# Designing a minibinder for SarZ

The target is the HTH-type transcriptional regulator SarZ from Tissierella.

Target sequence: MDAVEFKNQLMDLMRDVSVNMGTTFIPIINKYDLTIIQTQILREIKDNKDHSIGSLAKMMSIQSGNTSSMCKQLEKKGYLQRHRDKSDERVVKIALTDKGLSTIDEIDNTLKERYSSIFSSEDPDNLRAIIFGLQNLKDLLIRMNQV

Starting binder: DLAVYFLLLQFGAYLEVAEAALNAGDKKAFEAFKRQLDDLADIIKDKVDSSDDKEAKKQYKELIKLYEEVLKKA

This is the structural model for those sequences.
């Protein structure tokens, strides 16, 4: 398999994956007036309490300006709060509100309930193989980007 | 940057679903995917504006033109 054949097969597969992830997850999060990217922001803040706009932008691979704008929108919706760091006023810190925390928990519970049957019957080794394959793809693409 | 090309692919895929939803009269699905497209458009724009990647800029402009055409139908 050469680079062109690999690229074509990968792009076709990734298009199908993107469509199916969207049709699976977007209806669930749309109830909360959230996009996939906004939901990932809230989840990242839940998992890592010591985020600034800058550290979140780096973690999400999104420009700081877009990250700031999306966080402003999420604050307006009541999902998070922004404040300046006491030790460095140039740093904007972010934290989930109670509404933000409960919303992520509600989304997680909906996913668990809806897909518990599928995931309980799924081979755990298959799930690990999917994640491992994506890690290998990431490493390959990083090498290709450096040529 | 390969990251921007995956975002462009994701935009194209969601645009296809949004247009299909619009053609089927599924206004709720159309609006849900439109929200995703608006977010992606902003992120991709910032990446292409901060880059000298002419091909990424071209693909972005083409996809935005297609998106605008879909919006006119709505």
């Amino acid at each position: 398999m050469d680079a062109v054949e690999f690229k074509n097969q990968l792009m076709d597969l990734m298009r199908d994956v993107s469509v199916n992830m969207g049709t699976t997850f977007i209806p669930i999060i749309n109830k909360y007036d959230l996009t996939i990217i906004q939901t990932q922001i809230l989840r990242e803040i839940k998992d890592n309490k010591d985020h600034s706009i800058g550290s979140l932008a780096k973690m999400m691979s999104i420009q700081s300006g877009n990250t700031s704008s999306m966080c402003k929108q999420l604050e307006k919706k009541g999902y998070l709060q922004r404040h300046r760091d006491k030790s460095d006023e140039r740093v904007v810190k972010i934290a989930l509100t109670d509404k933000g925390l409960s919303t992520i928990d509600e989304i997680d519970n909906t996913l668990k309930e809806r897909y518990s049957s599928i995931f309980s019957s799924e081979d755990p080794d298959n799930l690990r193989a999917i994640i491992f394959g994506l890690q290998n793809l990431k490493d390959l693409l990083i090498r290709m980007n450096q040529v | 940057d390969l990251a921007v090309y995956f975002l462009l692919l994701q935009f194209g895929a969601y645009l296809e679903v949004a247009e299909a939803a619009l053609n089927a009269g599924d206004k709720k699905a159309f609006e849900a995917f439109k929200r995703q497209l608006d977010d992606l458009a902003d992120i991709i724009k910032d990446k292409v504006d901060s880059s000298d990647d002419k091909e990424a800029k071209k693909q972005y402009k083409e996809l935005i033109k297609l998106y605008e055409e879909v919006l006119k139908k709505a």

Every structure and effect on binding here is a computational prediction, not a measurement.

## Trial 1

Problem: Binder Y14 and F33 both rest against target G22 and I26, and F33 also meets T23. Would Y14F+F33Y strengthen binding?

Solution: Yes, predicted binding strengthens, and this design becomes the incumbent. F14 additionally reaches target I36, while Y33 hydrogen-bonds to the T23 backbone. Moving the hydroxyl plausibly suits both sites, though neither replacement is tested alone.

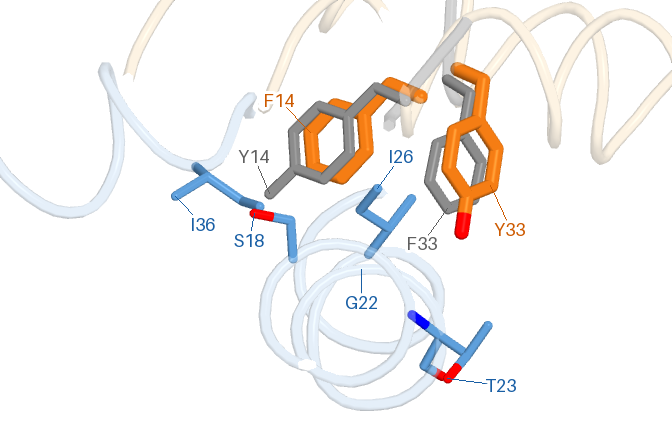
Y14F+F33Y near target G22, T23, I26 and I36, with old side chains gray, new ones orange and target residues blue. Here and below, any dashes link polar atoms that lie close in one sampled model; the text goes by what most predictions agree on, which may be fewer bonds.

## Trial 2

Problem: Binder F14 contacts target G22, I26 and I36; binder I43 contacts I37 and I62. How does F14M+I43S affect the bound state?

Solution: It is greatly destabilised in the model. The methionine keeps only I26, and the serine trades both hydrophobic partners for target S64. Lost nonpolar packing at either site may be responsible.

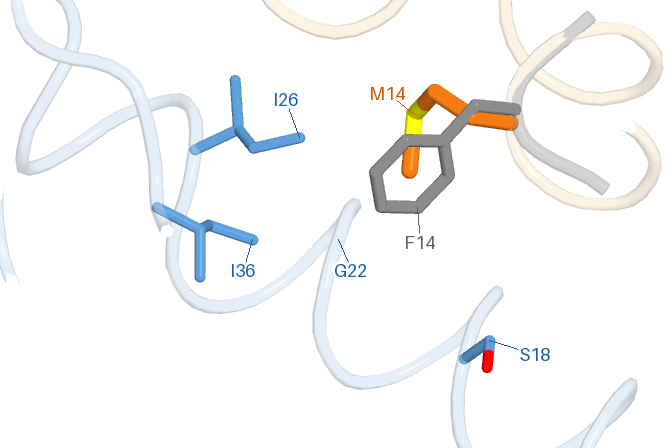
F14M near target G22, I26 and I36.

## Trial 3

Problem: Binder Y33 lies against target I26 and bonds to the T23 backbone. If the incumbent acquires Y33I, which way does binding move?

Solution: Downward, the prediction says. Isoleucine only grazes I26, and probably lacks both the reach and the hydroxyl this site favors.

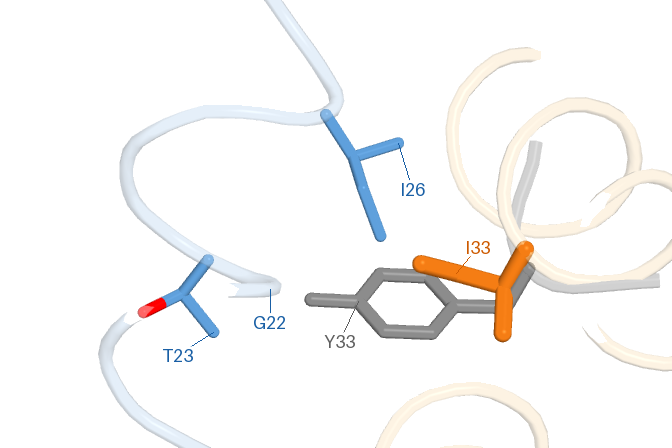
Y33I near target G22, T23 and I26.

## Trial 4

Problem: Binder F14 covers target G22, I26 and I36. Tighter or looser after F14G?

Solution: Looser, as modelled. Glycine makes no lasting target contact, likely leaving a hydrophobic patch uncovered, and it may also loosen the binder's first helix.

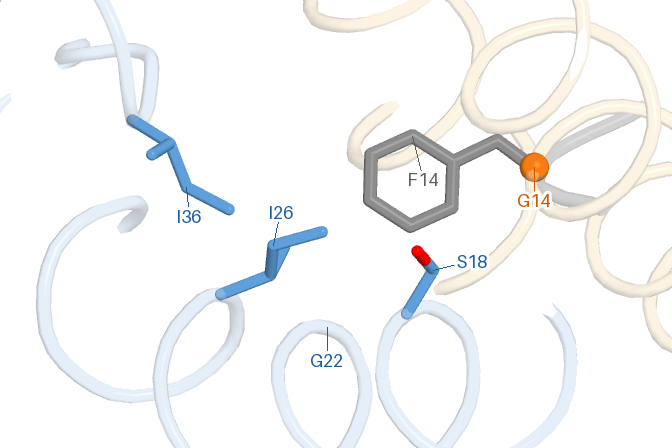
F14G near target G22, I26 and I36.

## Trial 5

Problem: Binder A32 sits against target N30. Would A32G strengthen binding?

Solution: No, it is predicted to weaken. Glycine merely brushes target I26 and N30. Alanine's methyl group probably supplies both a close fit and helix stability.

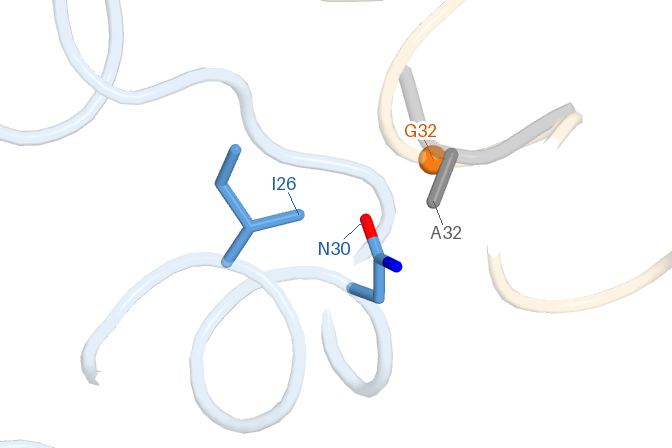
A32G near target I26 and N30.

## Trial 6

Problem: Binder L2 touches target L141. Binder Q36 contacts target I26 and T35 and hydrogen-bonds to the I36 backbone. What does L2I+Q36Y do to the bound state?

Solution: The model has it severely destabilised. I2 just skims target N145. Y36 meets I26, I36 and I37 but lacks the backbone bond, and binder F14, Y33 and L40 each lose an interaction. The ring may crowd its neighbours, though L2I could share the blame.

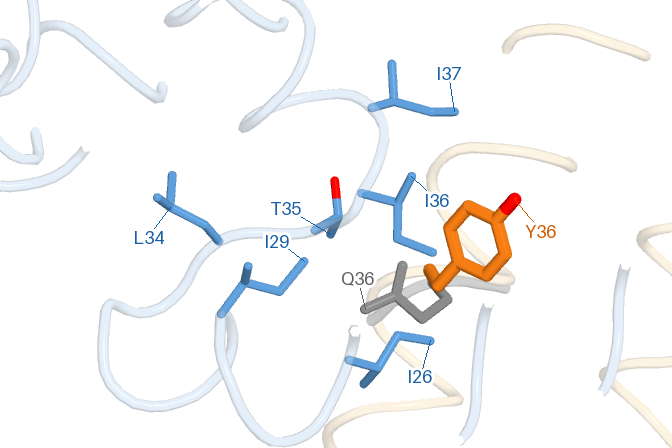
Q36Y near target I26, T35, I36 and I37.

## Trial 7

Problem: Binder F14 covers target G22, I26 and I36, while binder D46 hydrogen-bonds to Q63 and N66. Where does F14N+D46L take binding?

Solution: Downward, by prediction. N14 hardly reaches I26. L46 lies along target Q63, G65 and N66 but loses the bond to N66. Given trial 4, the missing ring could be explanation enough.

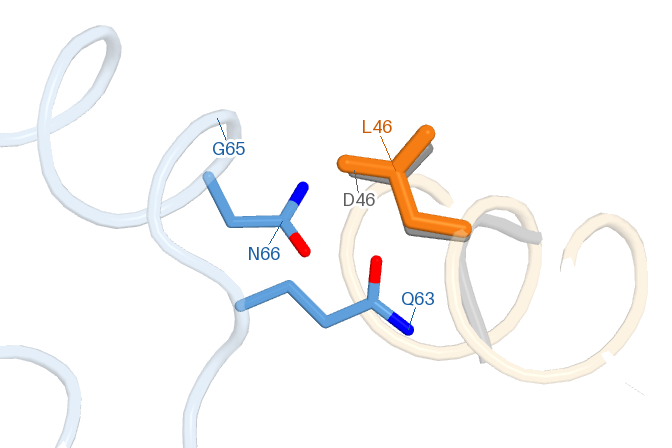
D46L near target Q63, G65 and N66.

## Trial 8

Problem: Binder R35 hydrogen-bonds to target N30 and forms a salt bridge with target D33. Tighter or looser after R35A?

Solution: Tighter in the model, giving a new incumbent. Alanine gives up both interactions and only grazes target T35, while binder I43 regains contact with target M70. The contacts do not clearly explain this; perhaps exposed polar pairs repay little of the cost of ordering an arginine.

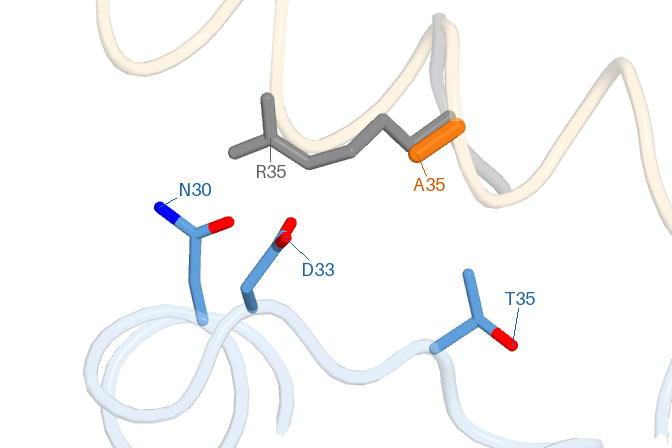
R35A near target N30, D33 and T35.

## Trial 9

Problem: Binder Y5 has only glancing contact with target M11. Would Y5A strengthen binding?

Solution: No, predicted binding stays about the same, and the incumbent stands. Alanine has no stable target contact, so the ring apparently contributes little.

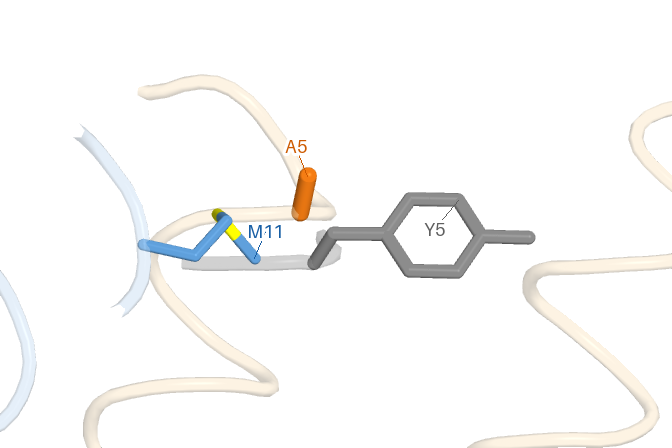
Y5A near target M11.

## Trial 10

Problem: Binder L9 nestles against target M11, M14 and R15; binder Y33 touches I26 and bonds to the T23 backbone. How does L9F+Y33H affect the bound state?

Solution: It is computed to be much less stable. F9 keeps the same partners, but binder F6 loses target L10 and M11. H33 retains I26 without the hydrogen bond. Crowding by F9, histidine's shorter reach, or both may be responsible.

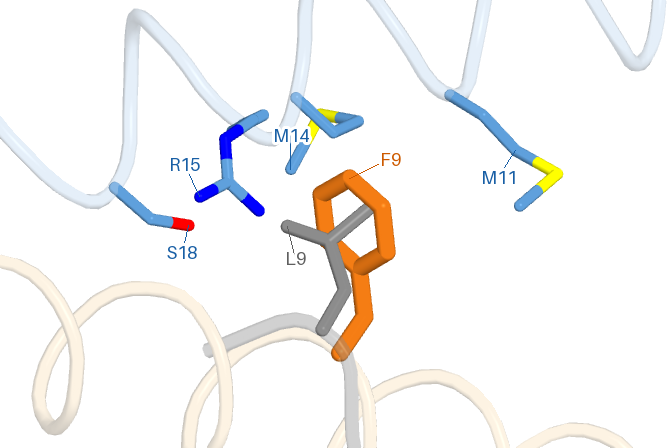
L9F near target M11, M14 and R15.

## Trial 11

Problem: Binder A32 rests against target N30. If the incumbent acquires A32R, which way does binding move?

Solution: Downward, the model suggests. Arginine adds contact with target I26, but binder F6 loses target L10. A long side chain here may disturb how the binder seats.

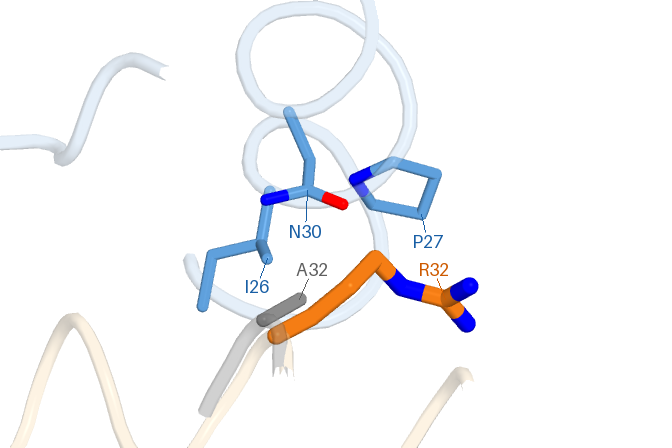
A32R near target I26 and N30.

## Trial 12

Problem: Binder Q10 brushes target S18. Binder D39 hydrogen-bonds to target T35 and touches M70. Tighter or looser after Q10M+D39H?

Solution: Far looser, as predicted. M10 remains marginal, and H39 keeps its contacts while adding target I37 and Q38. However, binder F6 loses target L10, M11 and L141. Either replacement might shift the binder enough to lift F6 away.

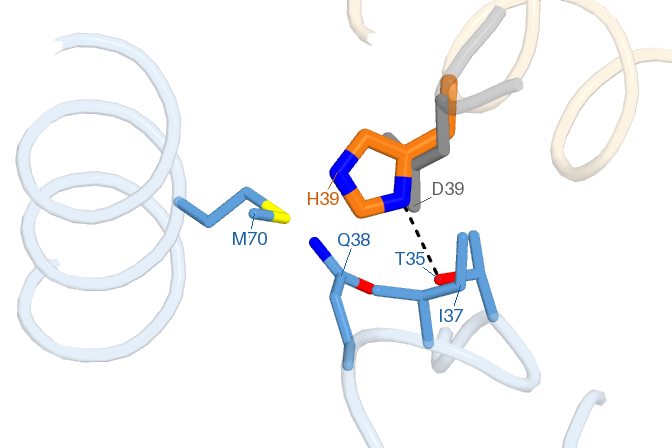
D39H near target T35, I37, Q38 and M70.

## Trial 13

Problem: Binder Q36 contacts target I26 and T35 and bonds to the I36 backbone. Would Q36N strengthen binding?

Solution: Yes, predicted binding strengthens, and this becomes the incumbent. Asparagine preserves all those interactions, while binder Y33 gains a bond to the target G22 backbone and binder F6 reaches target M14. The shorter amide probably lets the surfaces settle closer.

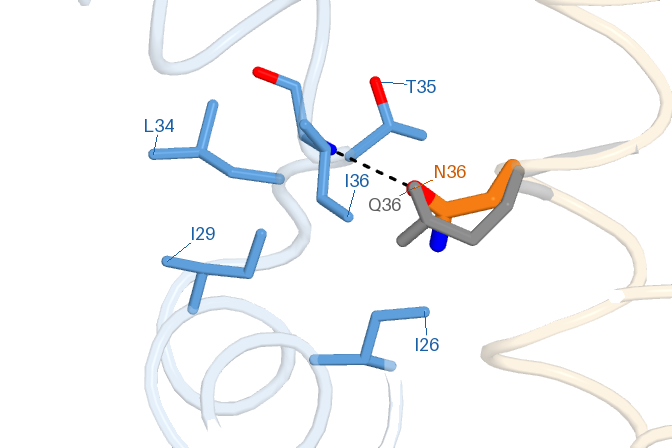
Q36N near target I26, T35 and I36.

## Trial 14

Problem: Binder D46 touches target Q63 and hydrogen-bonds to N66. What does D46G do to the bound state?

Solution: It is essentially unaltered in the model, so the incumbent stays. Glycine only skims both residues, suggesting that this hydrogen bond is worth little.

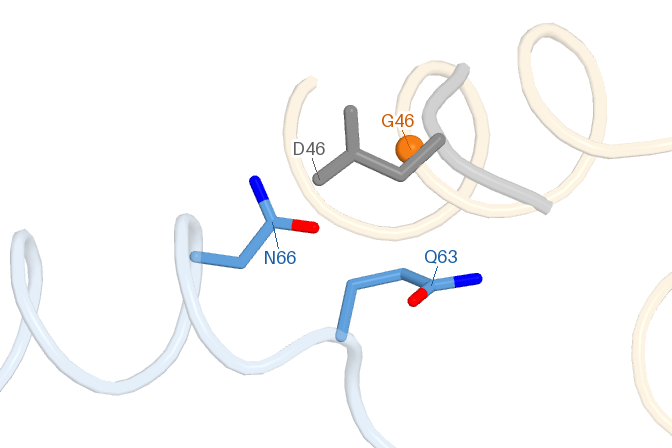
D46G near target Q63 and N66.

## Trial 15

Problem: Binder A29 has no consistent target partner, and binder D46 meets Q63 and N66. Where does A29M+D46G take binding?

Solution: Probably nowhere; the prediction stays flat, and neither replacement is kept. M29 reaches target P27, G46 again makes only faint contact, and binder F6 loses target L10. These changes seem either minor or offsetting.

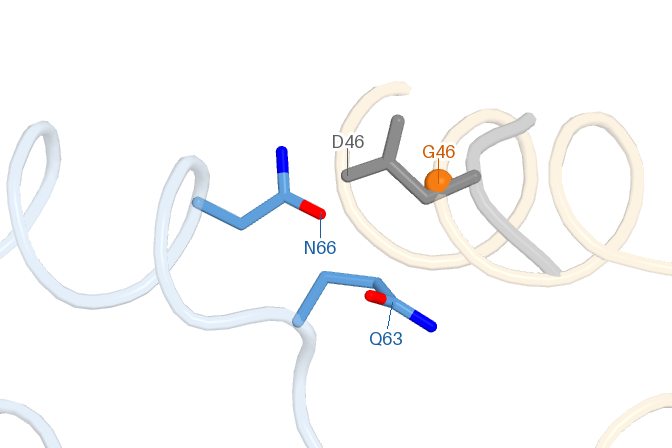
D46G near target Q63 and N66.

## Trial 16

Problem: Binder A32 abuts target N30. Tighter or looser after A32Q?

Solution: Looser, by prediction. Glutamine adds target I26, but binder Y33 loses its bond to the G22 backbone. With glycine and arginine also faring worse, alanine appears to be the size that fits.

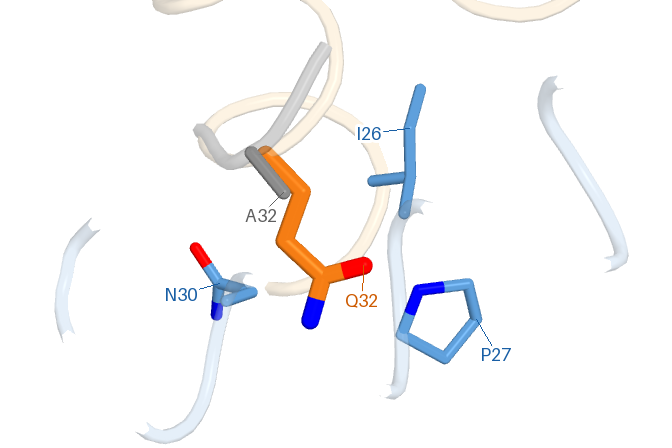
A32Q near target I26 and N30.

## Trial 17

Problem: Binder A29 makes no lasting contact with the target. Would A29M alone strengthen binding?

Solution: No, predicted binding stays about the same, and the incumbent remains. Methionine again touches target P27, a contact presumably too peripheral to matter.

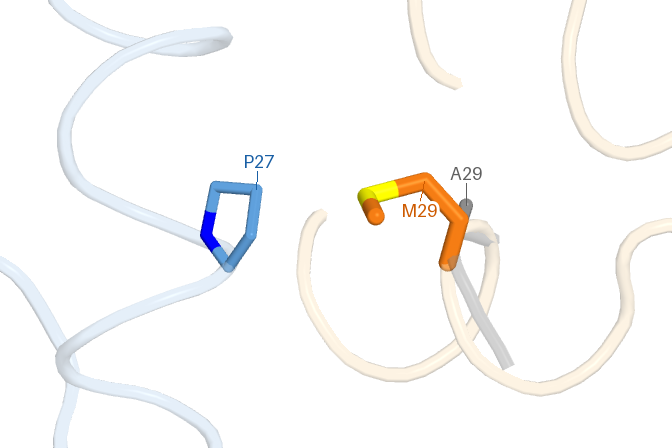
A29M near target P27.

## The resulting design

The best design carries Y14F+F33Y+R35A+Q36N. Its interface is confidently predicted, and its computed binding is far better than the starting binder's.

Final binder: DLAVYFLLLQFGAFLEVAEAALNAGDKKAFEAYKANLDDLADIIKDKVDSSDDKEAKKQYKELIKLYEEVLKKA

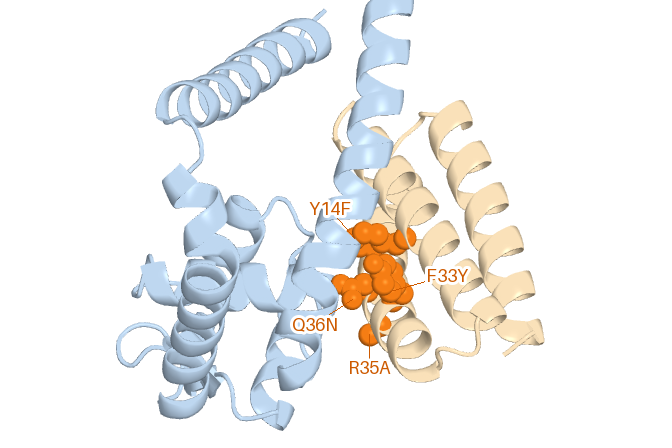
The final complex, with the target pale blue, the binder pale orange and side chains that differ from the start as orange spheres.

## What SarZ wants from a binder

The predictions favor two aromatic residues around target G22 and I26: phenylalanine at binder position 14, reaching I36, and tyrosine at 33, bonding to the G22 and T23 backbone. Nearby, they favor a short amide at binder 36 for the target I36 backbone, and alanine at 32 and 35.

On one side, binder L2, F6 and L9 cover target L10, M11, M14 and L141. On the other, binder L40 and I43 meet target I37, with I43 extending to I62 and M70, and binder D39 bonds to target T35. These look worth preserving, although the evidence comes only from modelled contacts and paired replacements. Binder positions 5, 29 and 46 tolerate the single replacements tried.

The predictions argue against removing the rings at binder 14 or 33, changing the size of 32, and possibly adding bulk at 9, 36 or 39. Extra contacts alone are a poor guide: several larger side chains gain partners while interactions elsewhere disappear.